Engineer: The target is an iron chaperone from Hujiaoplasma nucleasis.

Target sequence: MDVFNDFINQIQDDEKRQVINDLLKQIQDDYPELEAVIKWNQPMFTHHGTYIIGLSLSKHHFALSPEQKTIQVFSNEIIDSGYEHSKMIIRFPWKKEINYQLIKKMIEYNINDKMNEDHFWRQT

Starting binder: DLEFRLKKIMKLFFGYDFLEVPFELAGNVEHLSPKLKKKIKKAFKKYVKKVKKVLKKHKKDDGDDLLDYKDEIFEPMLDFAKNVSKLVRKNQ

Here is the predicted structure of the unmutated complex.
């Protein structure tokens, strides 16, 4: 949590700041094996040095990036949850309740699928 | 001003006040071969081109706020970082 404090404190909107603080804390609480890091000034979680999921903000939504493979695997559930996605990011509108179970599934998929990954990014 | 906005993006993700190739993404800069540096520079030019397209798409009079579309800049940054990692693997 401490590593994310500067990122969180820069969020001007009180409701958005609370949403992001609660989300990042919940991930840390549920997955203590993940390392919380700031890379390229964005909050990210890694597992034994490999990228699991990262976050960025926009005016109307925040974005999560679980890598392209994971988006492809969960594409139907992402769409069914009412989220838009691109190749590498999923857009979570600020005004829509977060489907945290979907986020848990993607994190757990990446932990498992990347169990033997020794590079920061997934190898194809 | 497009150049000014590009410099803000460099500071946002890489901590630079200037538009420079972030060779640090490849690891120890001192140990990068000239051939690898050239390939990374080419990849950086492509990244800058993608960012410029996003910036032009979201240009507003005065008060343009990068937070309005930061996720659209985040995706090209991630793609660039992955490309650099791939280049290092193939050329080391």
């Amino acid at each position: 949590m401490d590593v994310f404090n500067d990122f969180i404190n820069q969020i001007q909107d009180d409701e958005k700041r609370q949403v992001i603080n609660d989300l990042l804390k919940q991930i840390q609480d549920d997955y203590p094996e993940l390392e919380a890091v700031i890379k390229w000034n964005q909050p990210m979680f890694t597992h034994h040095g490999t990228y699991i999921i990262g976050l960025s903000l926009s005016k109307h939504h925040f974005a999560l990036s679980p890598e392209q493979k994971t988006i492809q695997v969960f594409s139907n559930e992402i769409i069914d949850s009412g989220y838009e996605h691109s190749k590498m990011i999923i857009r979570f509108p600020w005004k829509k309740e977060i489907n945290y179970q979907l986020i848990k599934k993607m994190i757990e998929y990446n932990i498992n699928d990347k169990m033997n990954e020794d590079h920061f990014w997934r190898q194809t | 001003d497009l150049e000014f906005r590009l410099k803000k993006i460099m500071k946002l993700f890489f901590g630079y006040d200037f538009l420079e190739v972030p060779f640090e993404l490849a690891g120890n800069v001192e140990h990068l071969s000239p051939k690898l540096k050239k390939k990374i520079k080419k990849a950086f030019k492509k990244y800058v081109k993608k960012v410029k397209k996003v910036l032009k798409k979201h240009k507003k009079d005065d008060g343009d706020d990068l937070l309005d579309y930061k996720d659209e800049i985040f995706e090209p940054m991630l793609d660039f970082a992955k490309n650099v990692s791939k280049l290092v693997r193939k050329n080391q």

Analyst: Every structure and binding effect here is computed, not measured.

Engineer: Binder F13, in helix 1, rests against target W40 and Q42. I need a binder at least as good as the start. Does F13S clear that bar?

Analyst: No, it is predicted to fall short, so the start remains the current lead. No reliable bound arrangement emerges. Serine is probably too small and polar to replace a ring against tryptophan.

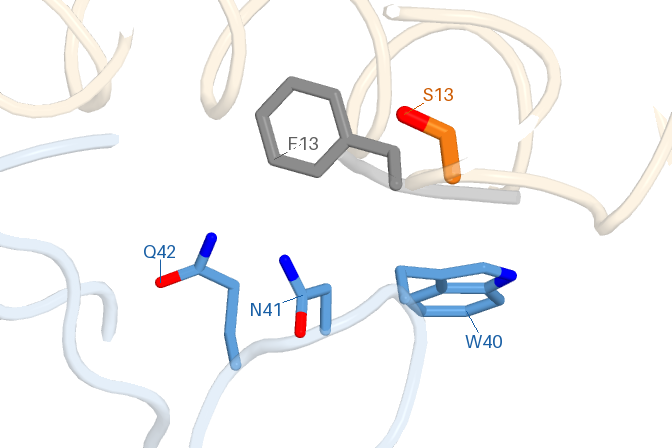
F13S near target W40, N41 and Q42, with the old side chain gray, the new one orange and target residues blue. Here and below, any dashes link polar atoms that lie close in one sampled model; a bond that most other predictions lack is treated as absent in the text.

Engineer: In helix 3, binder D68 touches target K59. Binder E75 hydrogen-bonds to target S86 and the M88 backbone, and lies against M88 and I89. Does D68S/E75Q favor or disfavor binding?

Analyst: It disfavors predicted binding and is dropped. The binder's placement becomes uncertain. Disturbed E75 hydrogen bonds could be responsible, but the two mutations can't be separated.

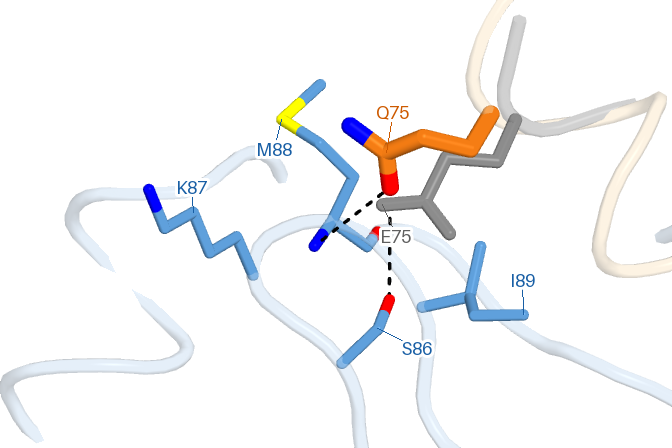
E75Q with target S86, K87, M88 and I89.

Engineer: Binder K82, in helix 3, forms a salt bridge with target E67 and touches W121. Could K82Q cost some grip?

Analyst: No, the modelled grip tightens, making this the current lead. Q82 keeps the W121 contact without the bridge. Perhaps that bridge doesn't repay the cost of stripping water from lysine's charge.

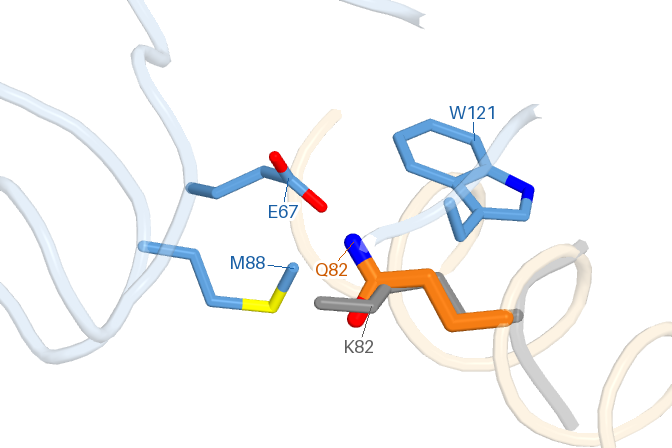
K82Q with target E67, M88 and W121.

Engineer: Binder L25 reaches target W40 from a loop. Is L25M likely to gain or lose affinity?

Analyst: Likely neither; predicted affinity holds, and L25 stays. Methionine also meets W40, suggesting that either hydrophobic side chain serves.

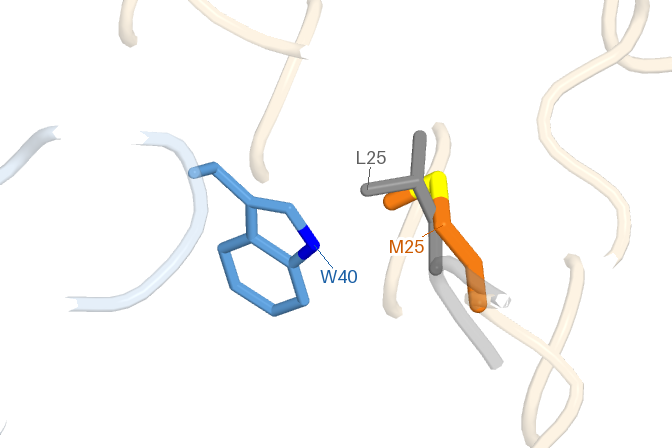
L25M with target W40.

Engineer: In helix 3, binder D71 hydrogen-bonds to target S58 and H61, touches I89 and pairs with R91. Binder A81 sits against target W40 and W121. Does D71E/A81M affect binding?

Analyst: It seems to: predicted binding weakens, so the current lead stands. E71 keeps H61, I89 and R91 but loses the S58 bonds, while M81 still meets both tryptophans. Either longer side chain may fit poorly, despite added contacts elsewhere.

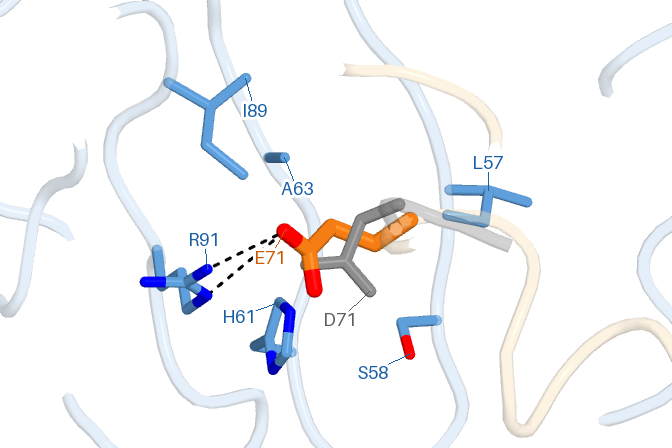
D71E with target S58, H61, I89 and R91.

Engineer: Take that same binder alanine beside target W40 and W121. Is A81S worse at binding than the current lead?

Analyst: No, it's predicted to be better, and it is kept. S81 touches both rings and adds a hydrogen bond to W121. A hydroxyl supplies that bond with little bulk, which probably outweighs losses such as binder L67's backbone bond to target K59.

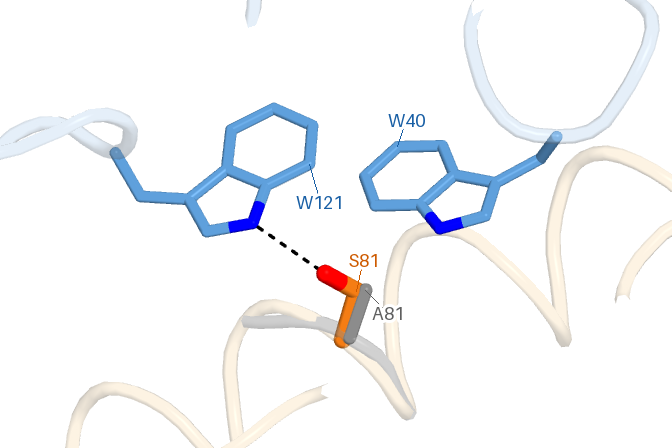
A81S with target W40 and W121.

Engineer: Binder D68 now touches target K59 and shares a backbone hydrogen bond with it. Binder K86, also in helix 3, has no lasting target contact. Does D68A/K86S at least match the current lead?

Analyst: Yes, and surpasses it in the predictions, so both mutations carry forward. A68 keeps only the backbone bond, and binder S86 has no steady partner. Binder R89 gains a salt bridge to target E117 and a hydrogen bond to H119. The benefit may be indirect, and neither mutation can claim it alone.

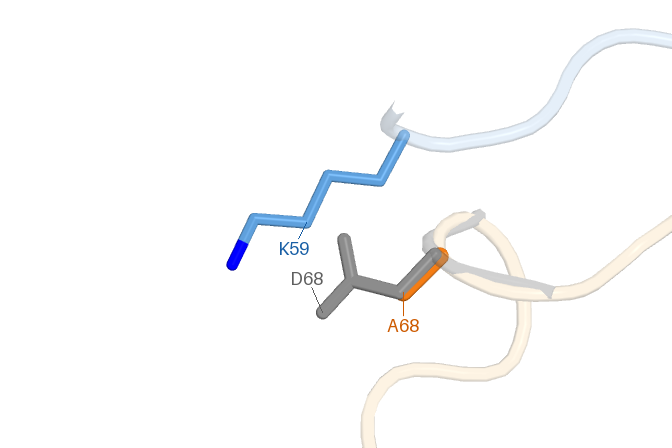
D68A with target K59.

Engineer: Binder A68 has that backbone bond to target K59, and binder Q82 touches target W121. Comment on whether A68D/Q82E favors binding.

Analyst: It strongly disfavors predicted binding and is discarded. D68 touches K59 and bonds through its backbone to target S58. E82 meets target M88 and W121 but lies near E67, and binder R89 loses target E117 and H119. Repulsion between the glutamates is plausible, though A68D may contribute.

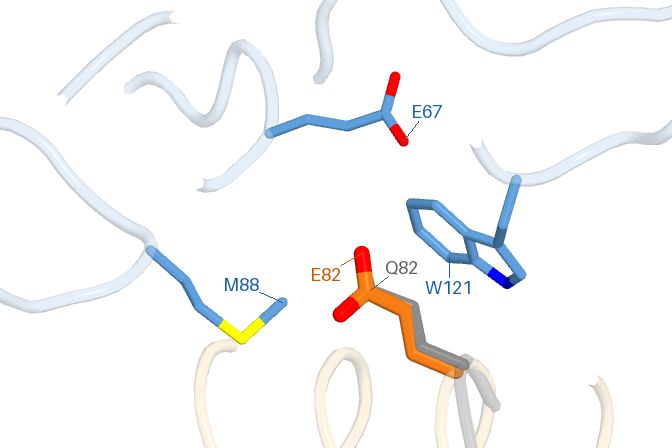
Q82E with target E67, M88 and W121.

Engineer: Binder E75 still hydrogen-bonds to target S86 and the M88 backbone. Could E75Y loosen the grip?

Analyst: Yes, the predicted grip loosens greatly, so E75 stays. There is no dependable bound structure to inspect. A bulky, neutral ring presumably can't reproduce the carboxylate's hydrogen bonds.

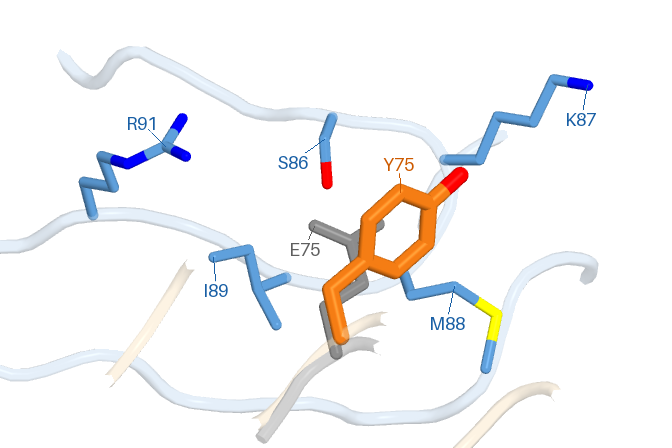
E75Y with target S86, K87, M88, I89 and R91.

Engineer: Binder D71 bonds to target S58 and H61, pairs with R91 and touches A63 and I89. Binder M77, in helix 3, leans on target W40. Is D71S/M77L likely to gain or lose affinity?

Analyst: It is predicted to gain, and becomes the current lead. S71 gives up the salt bridge, keeps the S58 and H61 bonds, and adds a backbone bond with target L57. L77 still meets W40. Serine may let the backbones approach more closely, although leucine could also supply the gain.

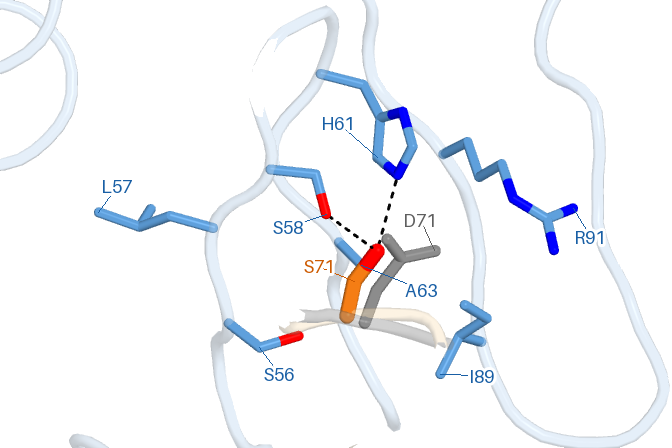
D71S with target L57, S58, H61 and R91.

Engineer: Binder F13 touches target W40. Binder K70, in helix 3, lies along target Q42 and bonds through its backbone to S58. Tell me whether F13Y/K70V affects binding.

Analyst: It seems to: computed binding weakens sharply, and neither is kept. The binder shifts, with Y13 making a backbone bond to Q42 and V70 only grazing target S56 and L57. Backbone bonds to target N41 and K59 disappear. Either the added hydroxyl or valine, which is short and suits helices poorly, might unsettle the fit.

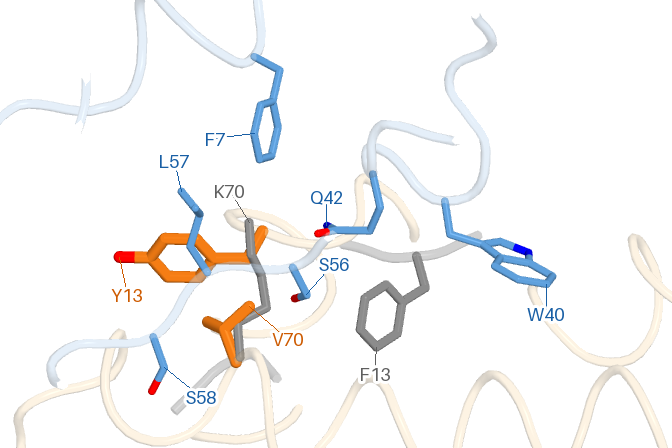
K70V and F13Y with target W40, Q42, S56, L57 and S58.

Engineer: Binder L12, in helix 1, hydrogen-bonds through its backbone to target N41. Is L12T worse than the current lead?

Analyst: Yes, far worse in the predictions, so L12 stays. T12 scarcely reaches N41, and binder F13 and L25 both lose target W40. Leucine's hydrophobic bulk may hold this part of the binder in position.

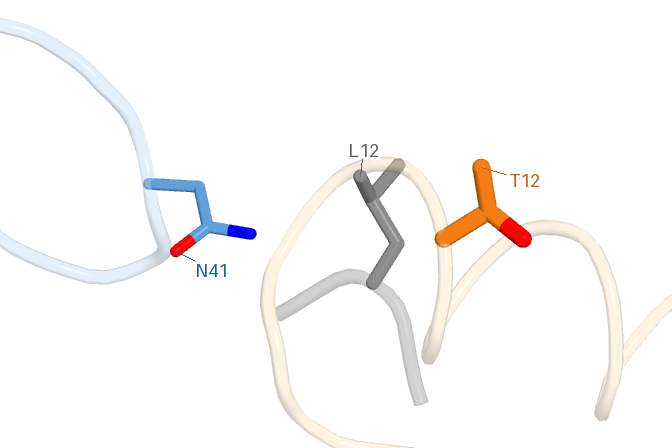
L12T with target N41.

Engineer: Binder D79, in helix 3, forms a salt bridge with target K87 and touches M88. I need something as good as the current lead. Does D79E qualify?

Analyst: Yes, it is predicted to match, though it doesn't replace the current lead. E79 keeps both contacts, probably because the flexible lysine accommodates either acid's length.

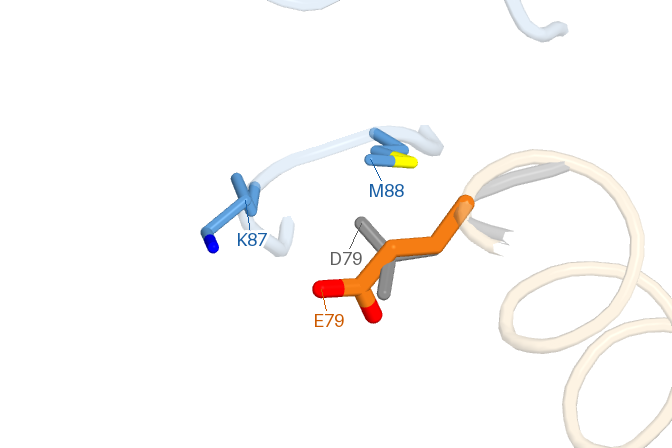
D79E with target K87 and M88.

Engineer: Binder L6, in helix 1, makes no persistent target contact. Does L6I favor or disfavor binding?

Analyst: It disfavors modelled binding and is dropped. I6 also stays off the target, yet binder F13 loses target W40 and binder L78 loses target M88, while other contacts form. Altered packing within the binder is possible, but no direct contact explains the result.

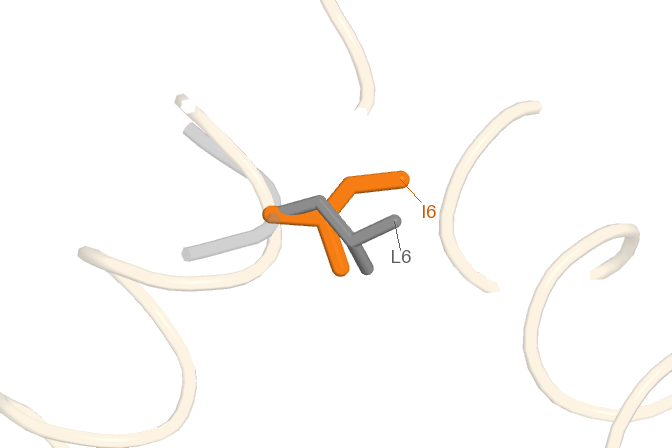
L6I, with no target residue near enough to draw.

Engineer: Return to binder E75, bonded to target S86 and M88 and touching I89. Could E75N cost some grip?

Analyst: Yes, the expected grip is much looser, and E75 remains. N75 holds no steady target contact, and binder R89 loses its bridge to target E117. Asparagine probably lacks the reach and charge this site prefers.

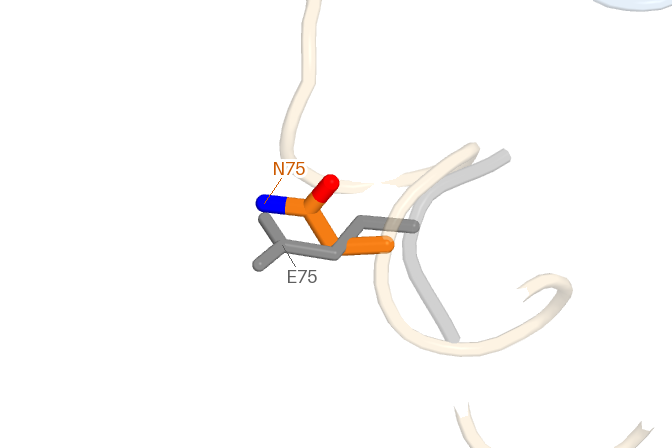
E75N, with the old binder laid onto the new pose and no target residue within drawing range.

Engineer: Binder S81 touches target W40 and W121 and hydrogen-bonds to the latter. Assess whether S81W gains or loses affinity.

Analyst: It is predicted to lose a great deal, so serine stays. W81 meets both rings without the hydrogen bond, and binder F14 and L25 lose W40. The large indole probably crowds a space suited to small residues, consistent with the A81M design.

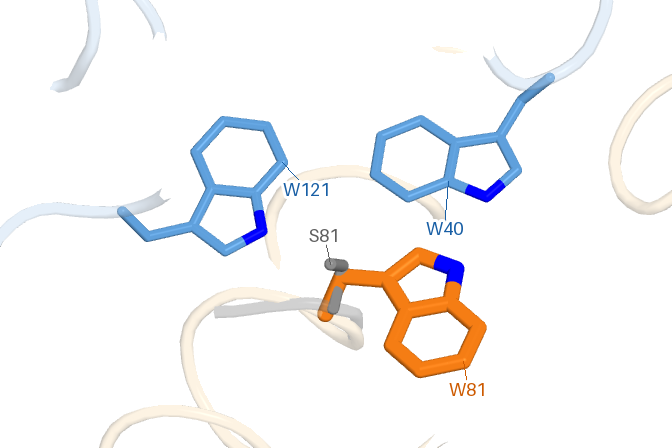
S81W with target W40 and W121.

Engineer: With S71 and L77 now in the binder, E75 retains its contacts to target S86, M88 and I89. Does E75Y affect binding in this setting?

Analyst: It seems to: predicted binding weakens greatly, and the current lead stands. This time tyrosine settles against target K87 and M88, but without glutamate's hydrogen bonds. Surface contact alone appears to be a poor substitute.

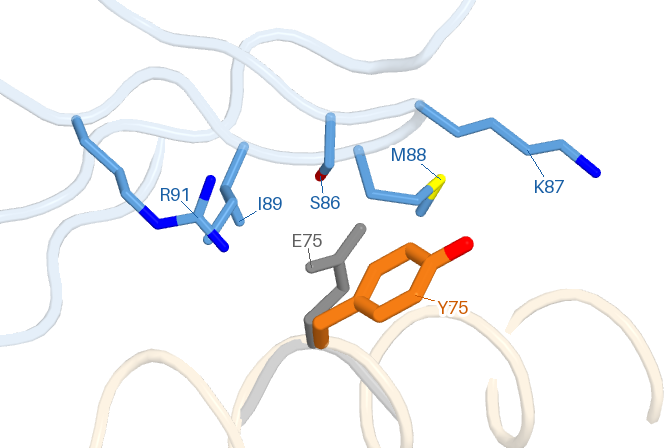
E75Y beside target S86, K87, M88, I89 and R91.

Engineer: Binder L12 has its backbone bond to target N41, and binder L78, in helix 3, rests against target M88 and W121. Is L12I/L78I worse than the current lead?

Analyst: No, their predicted binding is comparable, and the leucines stay. Both isoleucines preserve those contacts. Isoleucine branches like threonine, so the L12T result more likely reflects polarity or smaller size than branching.

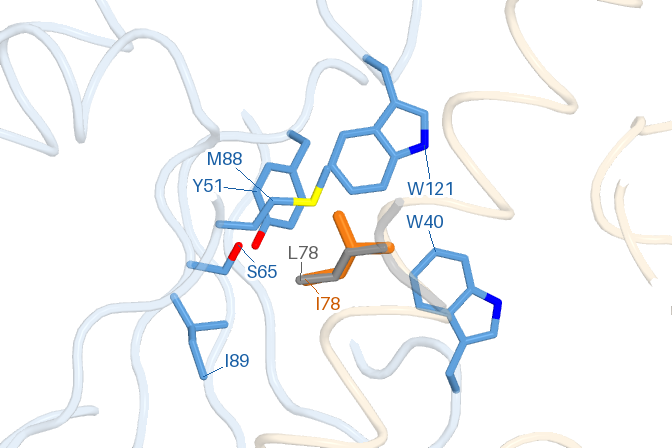
L78I with target W40, M88, I89 and W121.

Engineer: Which design is best overall?

Analyst: The one carrying D68A/D71S/M77L/A81S/K82Q/K86S. It is predicted to bind far better than the start, with a confidently modelled interface.

Its sequence: DLEFRLKKIMKLFFGYDFLEVPFELAGNVEHLSPKLKKKIKKAFKKYVKKVKKVLKKHKKDDGDDLLAYKSEIFEPLLDFSQNVSSLVRKNQ

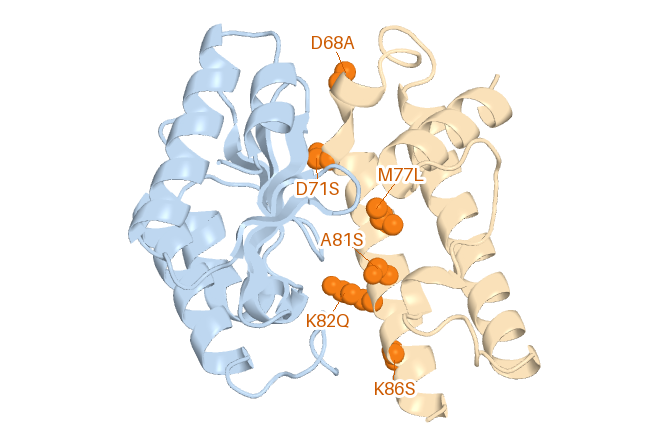
The whole final complex, with the target pale blue, the binder pale orange and side chains that differ from the start as orange spheres.

Engineer: What does this target want from a binder?

Analyst: The predictions favor hydrophobic cover for two target tryptophans. Binder F13, F14, L25, F74 and L77 surround target W40, while binder L78 meets target W121 and M88. Binder position 81 touches both rings and does best as a small, hydrogen-bonding serine. Binder position 12 appears to need a sizeable hydrophobic residue, and leucine is preferred to isoleucine at 6.

Among the binder's polar positions, they favor glutamate at 75 for target S86 and the M88 backbone, either acid at 79 for target K87, and neutral glutamine at 82. Binder R89 adds a bridge to target E117. Small residues at binder 68 and 71 suit backbone bonding along target L57 to K59, though each arrives with a second mutation.

They argue against replacing binder E75, adding bulk at 81, putting small polar residues at 12 or 13, and probably placing an acid at 82 near target E67. Salt bridges need not all be preserved, since predicted binding improves in designs that give up those to target E67 and R91.